User: The target is ribonuclease H from a DPANN group archaeon, possibly just one domain: MMKKNVLEIATDGACSGNPGQMGLGVVISENGRVVRRISKPAGFGTNNRAEYLAIILALKEALKLGADSVKITSDSQLVIMQITGKYRIKSDELRKLKEEADSLAKKFREVKFRWVGREENFMADALAKAASMML

The starting binder is a nanobody: QVQLVESGGGLVQAGGSLRLSCAASGSNVSDYIWGWYRQAPGKQRELVAAIVSPDQILYADSVKGRFTLSRDNAKNTVYLQMNSLKPEDTAVYYCNVVSKKEYWGQGTQVTVSS

Where do they meet?

Model: The site is a helical stretch of the target containing F122, M123, A126, L127, K129, A130, M133 and M134, along with strand residues R37 and S39 and the terminal L135. Much of it is nonpolar. The nanobody meets it with all three CDR loops and part of its framework. Residues are numbered sequentially along each chain, not by an antibody scheme. All structures and binding effects here are predictions, and they may be mistaken.

User: With the starting nanobody as the working design, what does Q56R/E102Q do?

Model: Predicted binding is reduced. Binder Q56, in CDR2, only grazes target S39, while E102, in CDR3, rests against target F122. The mutations add a positive charge and remove a negative one. The new design has no reliable pose, so its contacts cannot show which change matters.

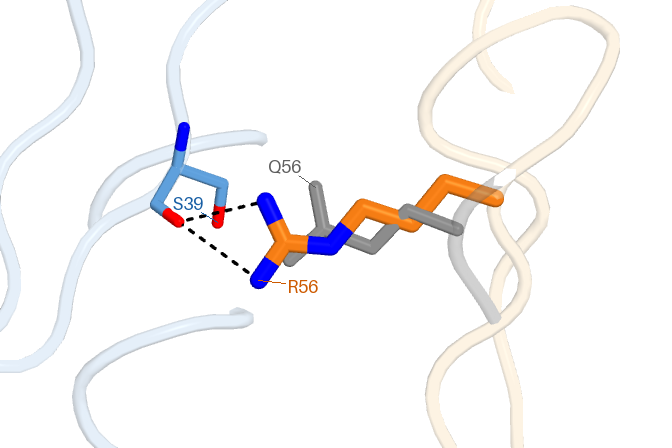
Q56R near target S39, with the old side chain in gray, the new one in orange and target residues in blue. In every panel, a dashed line is a polar contact in that particular model; some don't hold up in repeat predictions, and the text doesn't count them.

User: What about Q56F/E102M at the same positions?

Model: This is also a poorer predicted binder. Both side chains become hydrophobic, which might seem suitable beside target F122, but no dependable arrangement emerges to replace the old contacts. Adding nonpolar surface is evidently not enough here.

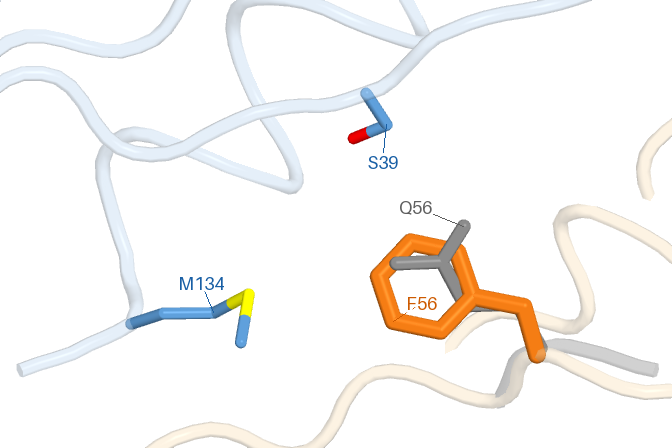
Q56F laid onto the working design's pose, with target S39 and M134.

User: How does V98A/K100L fare in CDR3?

Model: It gives a large predicted loss. Binder V98 nestles against target F122, M123 and A126, whereas K100 just brushes target E119 and F122. Alanine may leave that hydrophobic patch underfilled, and leucine gives up a positive charge near a glutamate. With the pose now uncertain, both explanations are inferences.

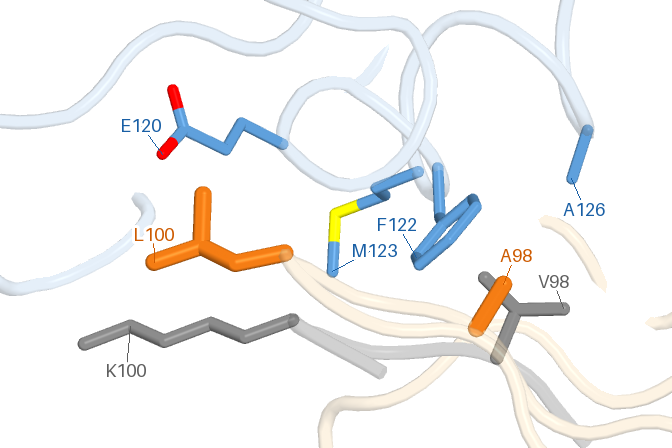
V98A/K100L with target E120, F122, M123 and A126.

User: And D31H/I33S, in CDR1?

Model: The modelled interaction gets weaker. Binder D31 hydrogen-bonds through its backbone to target R37, and I33 lies against target M123 and L127. Serine is small and polar, so it probably covers those residues poorly, while histidine removes a negative charge near the arginine. The mutant cannot be placed with confidence.

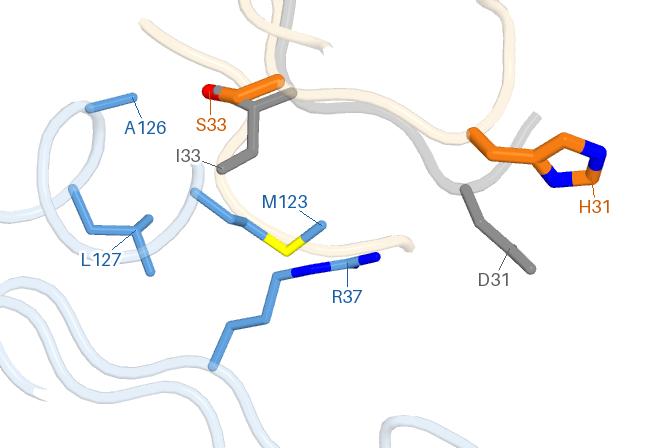
D31H/I33S with target R37, M123, A126 and L127.

User: What happens with V98L/S99V?

Model: Predicted binding is reduced, and the pose is unresolved. Leucine keeps binder position 98 hydrophobic but changes its length and branching against target F122, M123 and A126. Binder S99 sits at the fringe of the same patch, and valine adds bulk there. Shape may matter as much as hydrophobicity.

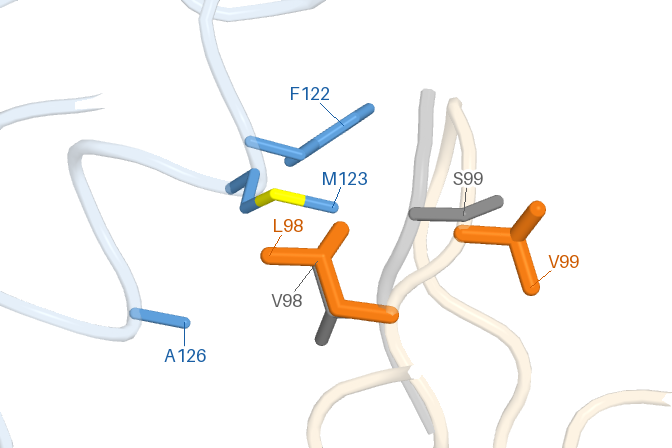
V98L/S99V superimposed on the working design's pose, beside target F122, M123 and A126.

User: What does V98I/E102Q give?

Model: A predicted loss. Isoleucine keeps valine's branching and adds one carbon, while glutamine keeps glutamate's shape without its charge. Both original binder residues touch target F122. These are conservative mutations, yet the design has no trustworthy pose, and the contacts do not explain why.

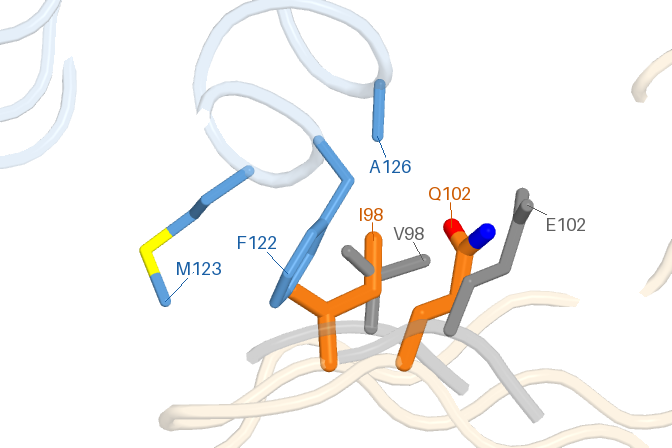
V98I/E102Q beside target F122, M123 and A126.

User: How about D31N/E102M?

Model: The design is a poorer predicted binder. Asparagine could in principle keep the binder's backbone hydrogen bond to target R37, and methionine could lie against target F122, but the placement is too uncertain to confirm either. Losing the charge near R37 is one possible cost.

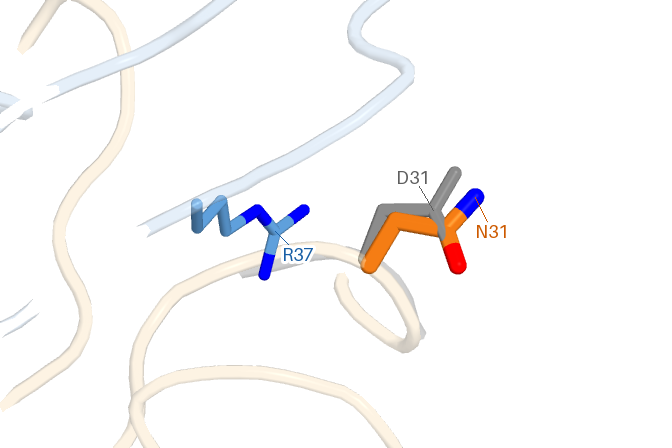
D31N next to target R37.

User: What is the effect of D31E/V52F?

Model: Predicted binding is essentially unchanged. Binder E31 loses the hydrogen bond to target R37 and has no stable contact. In CDR2, F52 sits against target S39 and L127, as valine does. In the binder's framework, R45 now touches target M133, E46 touches target L135, and L47 forms a backbone-to-backbone hydrogen bond with target M133. These additions may offset the lost bond. The starting nanobody remains the working design.

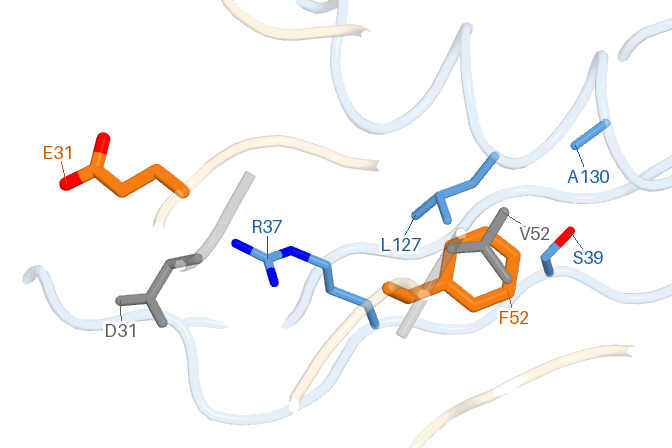
D31E/V52F with target R37, S39, L127 and A130.

User: What comes of Y32K/I33R?

Model: The modelled interaction gets much weaker, with no clear pose. Binder Y32 only skims target R37, but I33 covers the nonpolar target residues M123 and L127. Arginine puts a charge on that surface, and both new side chains could be repelled by R37.

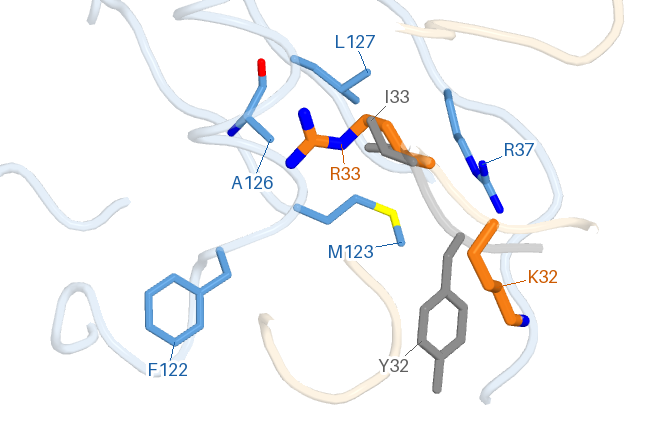
Y32K/I33R overlaid on the working design's pose, with target R37, F122, M123, A126 and L127.

User: And I33L/V52D?

Model: That brings a large predicted loss. Binder I33 and V52 both lean on target L127. Leucine changes the shape of one contact, and aspartate brings to the other a charge that is costly to bury. Either could disrupt the packing, but there is no reliable pose to tell them apart.

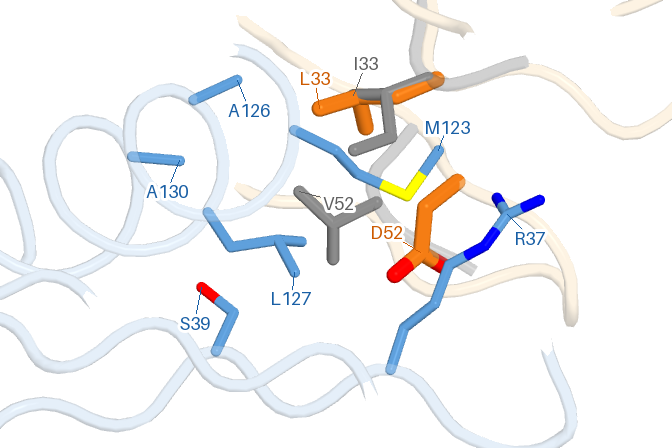
I33L/V52D placed on the working design's pose, near target R37, S39, M123, L127 and A130.

User: How does V98I/K100Y compare?

Model: Predicted binding is reduced. Isoleucine enlarges the binder's contact residue at target F122, M123 and A126, while tyrosine replaces the lysine near target E119 with an uncharged ring. The arrangement is again uncertain. Both V98I designs so far carry a second mutation, so isoleucine's own effect is unknown.

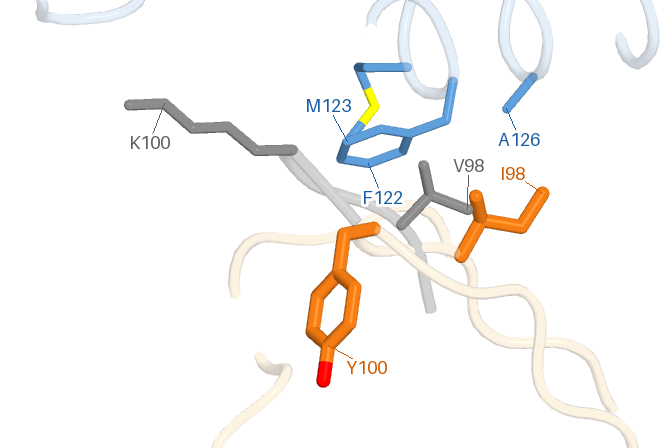
V98I/K100Y with target F122, M123 and A126.

User: What about V98M/E102F?

Model: It makes a poorer predicted binder. Both binder positions border target F122, and a flexible methionine and an aromatic ring are chemically plausible neighbors for it. No convincing pose results, however. Together they may be too bulky for this arrangement of CDR3.

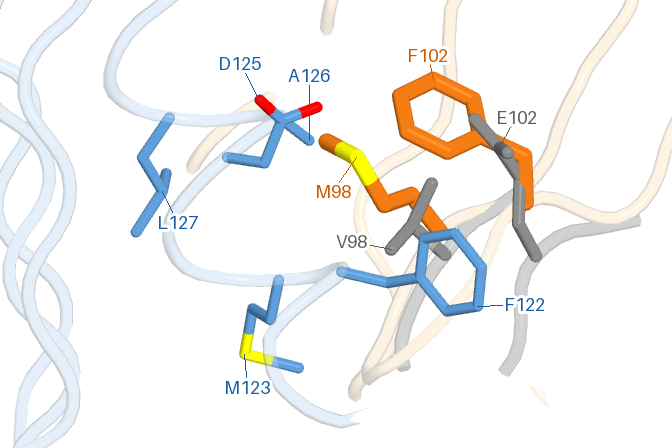
V98M/E102F laid onto the working design's pose, with target F122, M123, D125, A126 and L127.

User: What does V52N/V98R do?

Model: The modelled interaction gets weaker, and the binder's position is ill defined. One binder valine touches target S39 and L127, the other target F122, M123 and A126. An amide and a long charged side chain need polar partners, which these mostly nonpolar patches probably fail to supply.

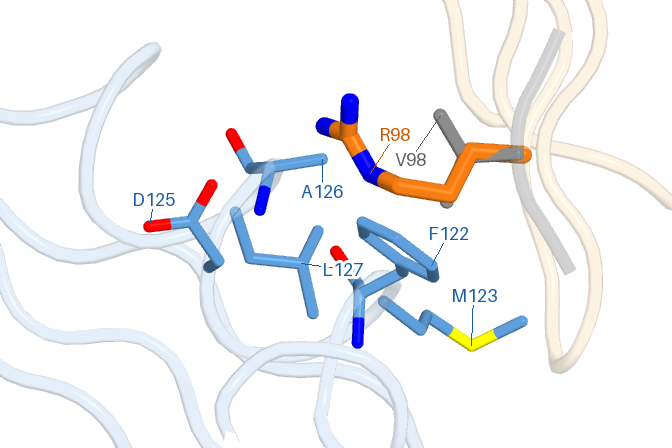
V98R superimposed on the working design's pose, among target F122, M123, D125, A126 and L127.

User: And Y32Q/E102V?

Model: The result is a predicted loss. Glutamine replaces a binder ring that lightly touches target R37, and valine shortens the side chain lying on target F122. Reduced reach or altered loop shape could be responsible, but the pose is too doubtful to say.

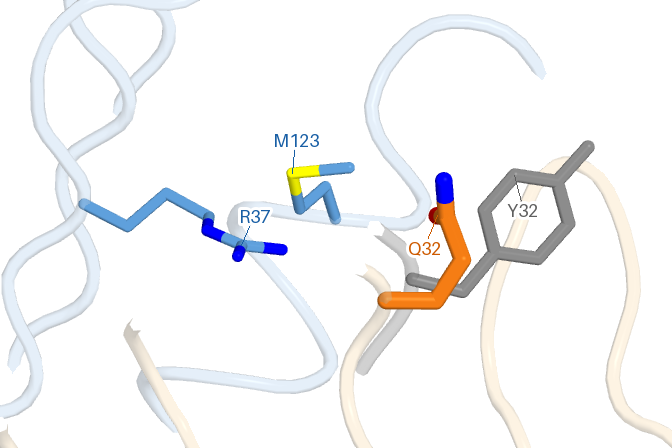
Y32Q near target R37 and M123.

User: How does L58A/V98I fare?

Model: Predicted binding is improved, and the pose shifts. Binder L58, in CDR2, touches target A130 and M134; the smaller A58 keeps both and adds target M133. Binder I98 retains only target M123 from valine's patch. Elsewhere, binder Q56 now rests on target M134, and framework K64 hydrogen-bonds to the backbone of target M133.

Alanine may let the nanobody settle closer to the end of the helix, although neither mutation is tested alone. L58A/V98I becomes the working design.

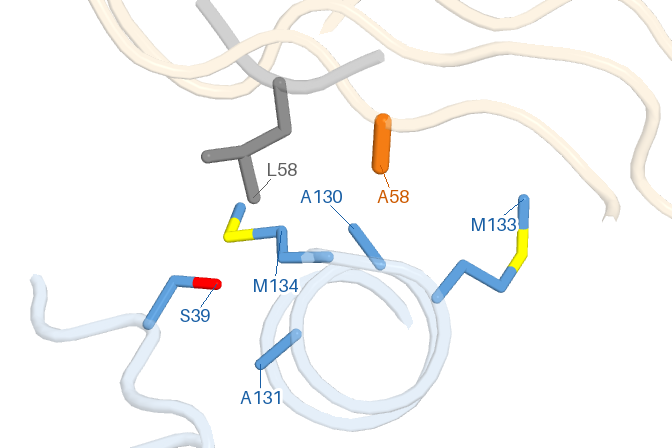
L58A with target S39, A130, A131, M133 and M134.

User: What does D55N/E102Q do on that background?

Model: It gives a large predicted gain. Binder position 55, in CDR2, has no stable target contact before or after. Q102 lies against target F122 just as glutamate does, and binder I33 gains contact with target R37.

Each mutation removes a negative charge with little change in shape, which might ease desolvation or repulsion, but the contacts do not explain a gain this size. V98I/E102Q is a predicted loss on the starting nanobody, so the surrounding sequence appears to matter. Both mutations join the working design.

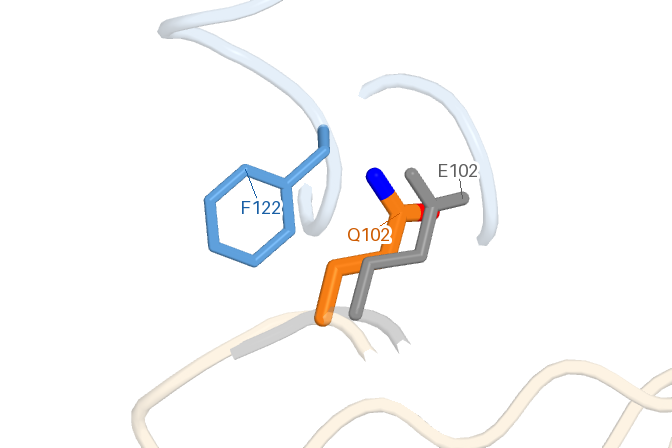
E102Q against target F122.

User: What happens with I33E/V52S?

Model: Predicted binding is sharply reduced. In the working design, binder I33 touches target R37 and L127, and V52 also touches L127. Glutamate might pair with the arginine, but both mutations strip nonpolar cover from the leucine, a likely cost. The design no longer has a well-defined pose.

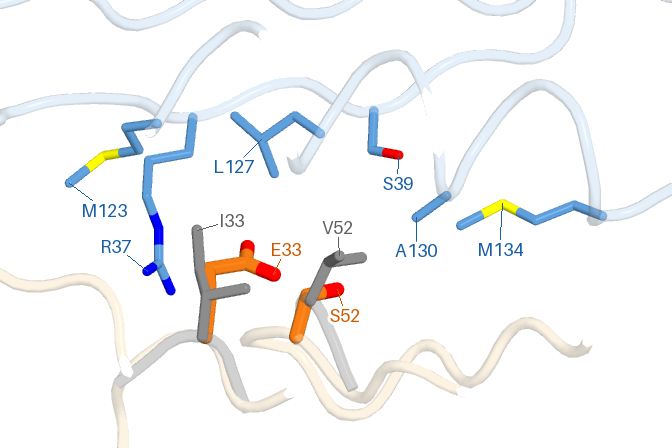
I33E/V52S overlaid on the working design's pose, with target R37, S39, M123, L127, A130 and M134.

User: And I33L/A58T?

Model: This is a much poorer predicted binder. Binder L33 keeps target L127 but loses target R37, while T58 keeps target A130 and M134 but loses M133. Isoleucine's branching and alanine's small size may each contribute to the fit, though this pair cannot separate them. Neither mutation is kept.

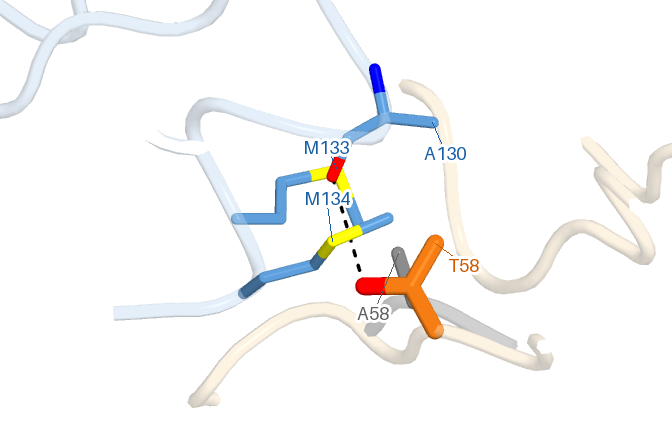
A58T beside target A130, M133 and M134.

User: Which design is best overall?

Model: The one carrying D55N/L58A/V98I/E102Q, a far better predicted binder than the start, with a confidently modelled interface: QVQLVESGGGLVQAGGSLRLSCAASGSNVSDYIWGWYRQAPGKQRELVAAIVSPNQIAYADSVKGRFTLSRDNAKNTVYLQMNSLKPEDTAVYYCNVISKKQYWGQGTQVTVSS

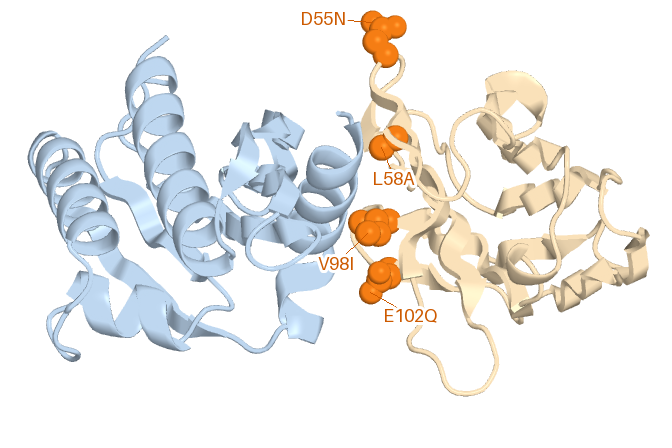
The final complex, with the target in pale blue, the binder in pale orange and side chains that differ from the start as orange spheres.

User: What does this target want from a binder?

Model: The predictions favor closely fitted nonpolar contacts along the helix. Binder I33 and V52 cover target L127, with I33 also reaching target R37. Binder I98 meets target F122 and M123, with neutral Q102 alongside F122. The small binder A58 lies against target A130, M133 and M134, while framework L47 touches target K129 and M133.

Hydrogen bonds frame this core. The backbone of binder D31 bonds to target R37, binder Q56 bonds to the backbone of target S39, and binder K64 to the backbone of target M133 and L135. The best design also has neutral N55, without a direct contact.

The predictions disfavor designs with polar or charged residues at binder positions 33 and 52, and every design that replaces I33, even with leucine. At binder position 98, they favor valine or isoleucine, depending on context, over alanine, longer chains or arginine. At 58 they favor alanine, and extra hydrophobic bulk at 102 brings no predicted benefit. Because all the mutations come in pairs, these preferences are better supported as combinations than as rules for single residues.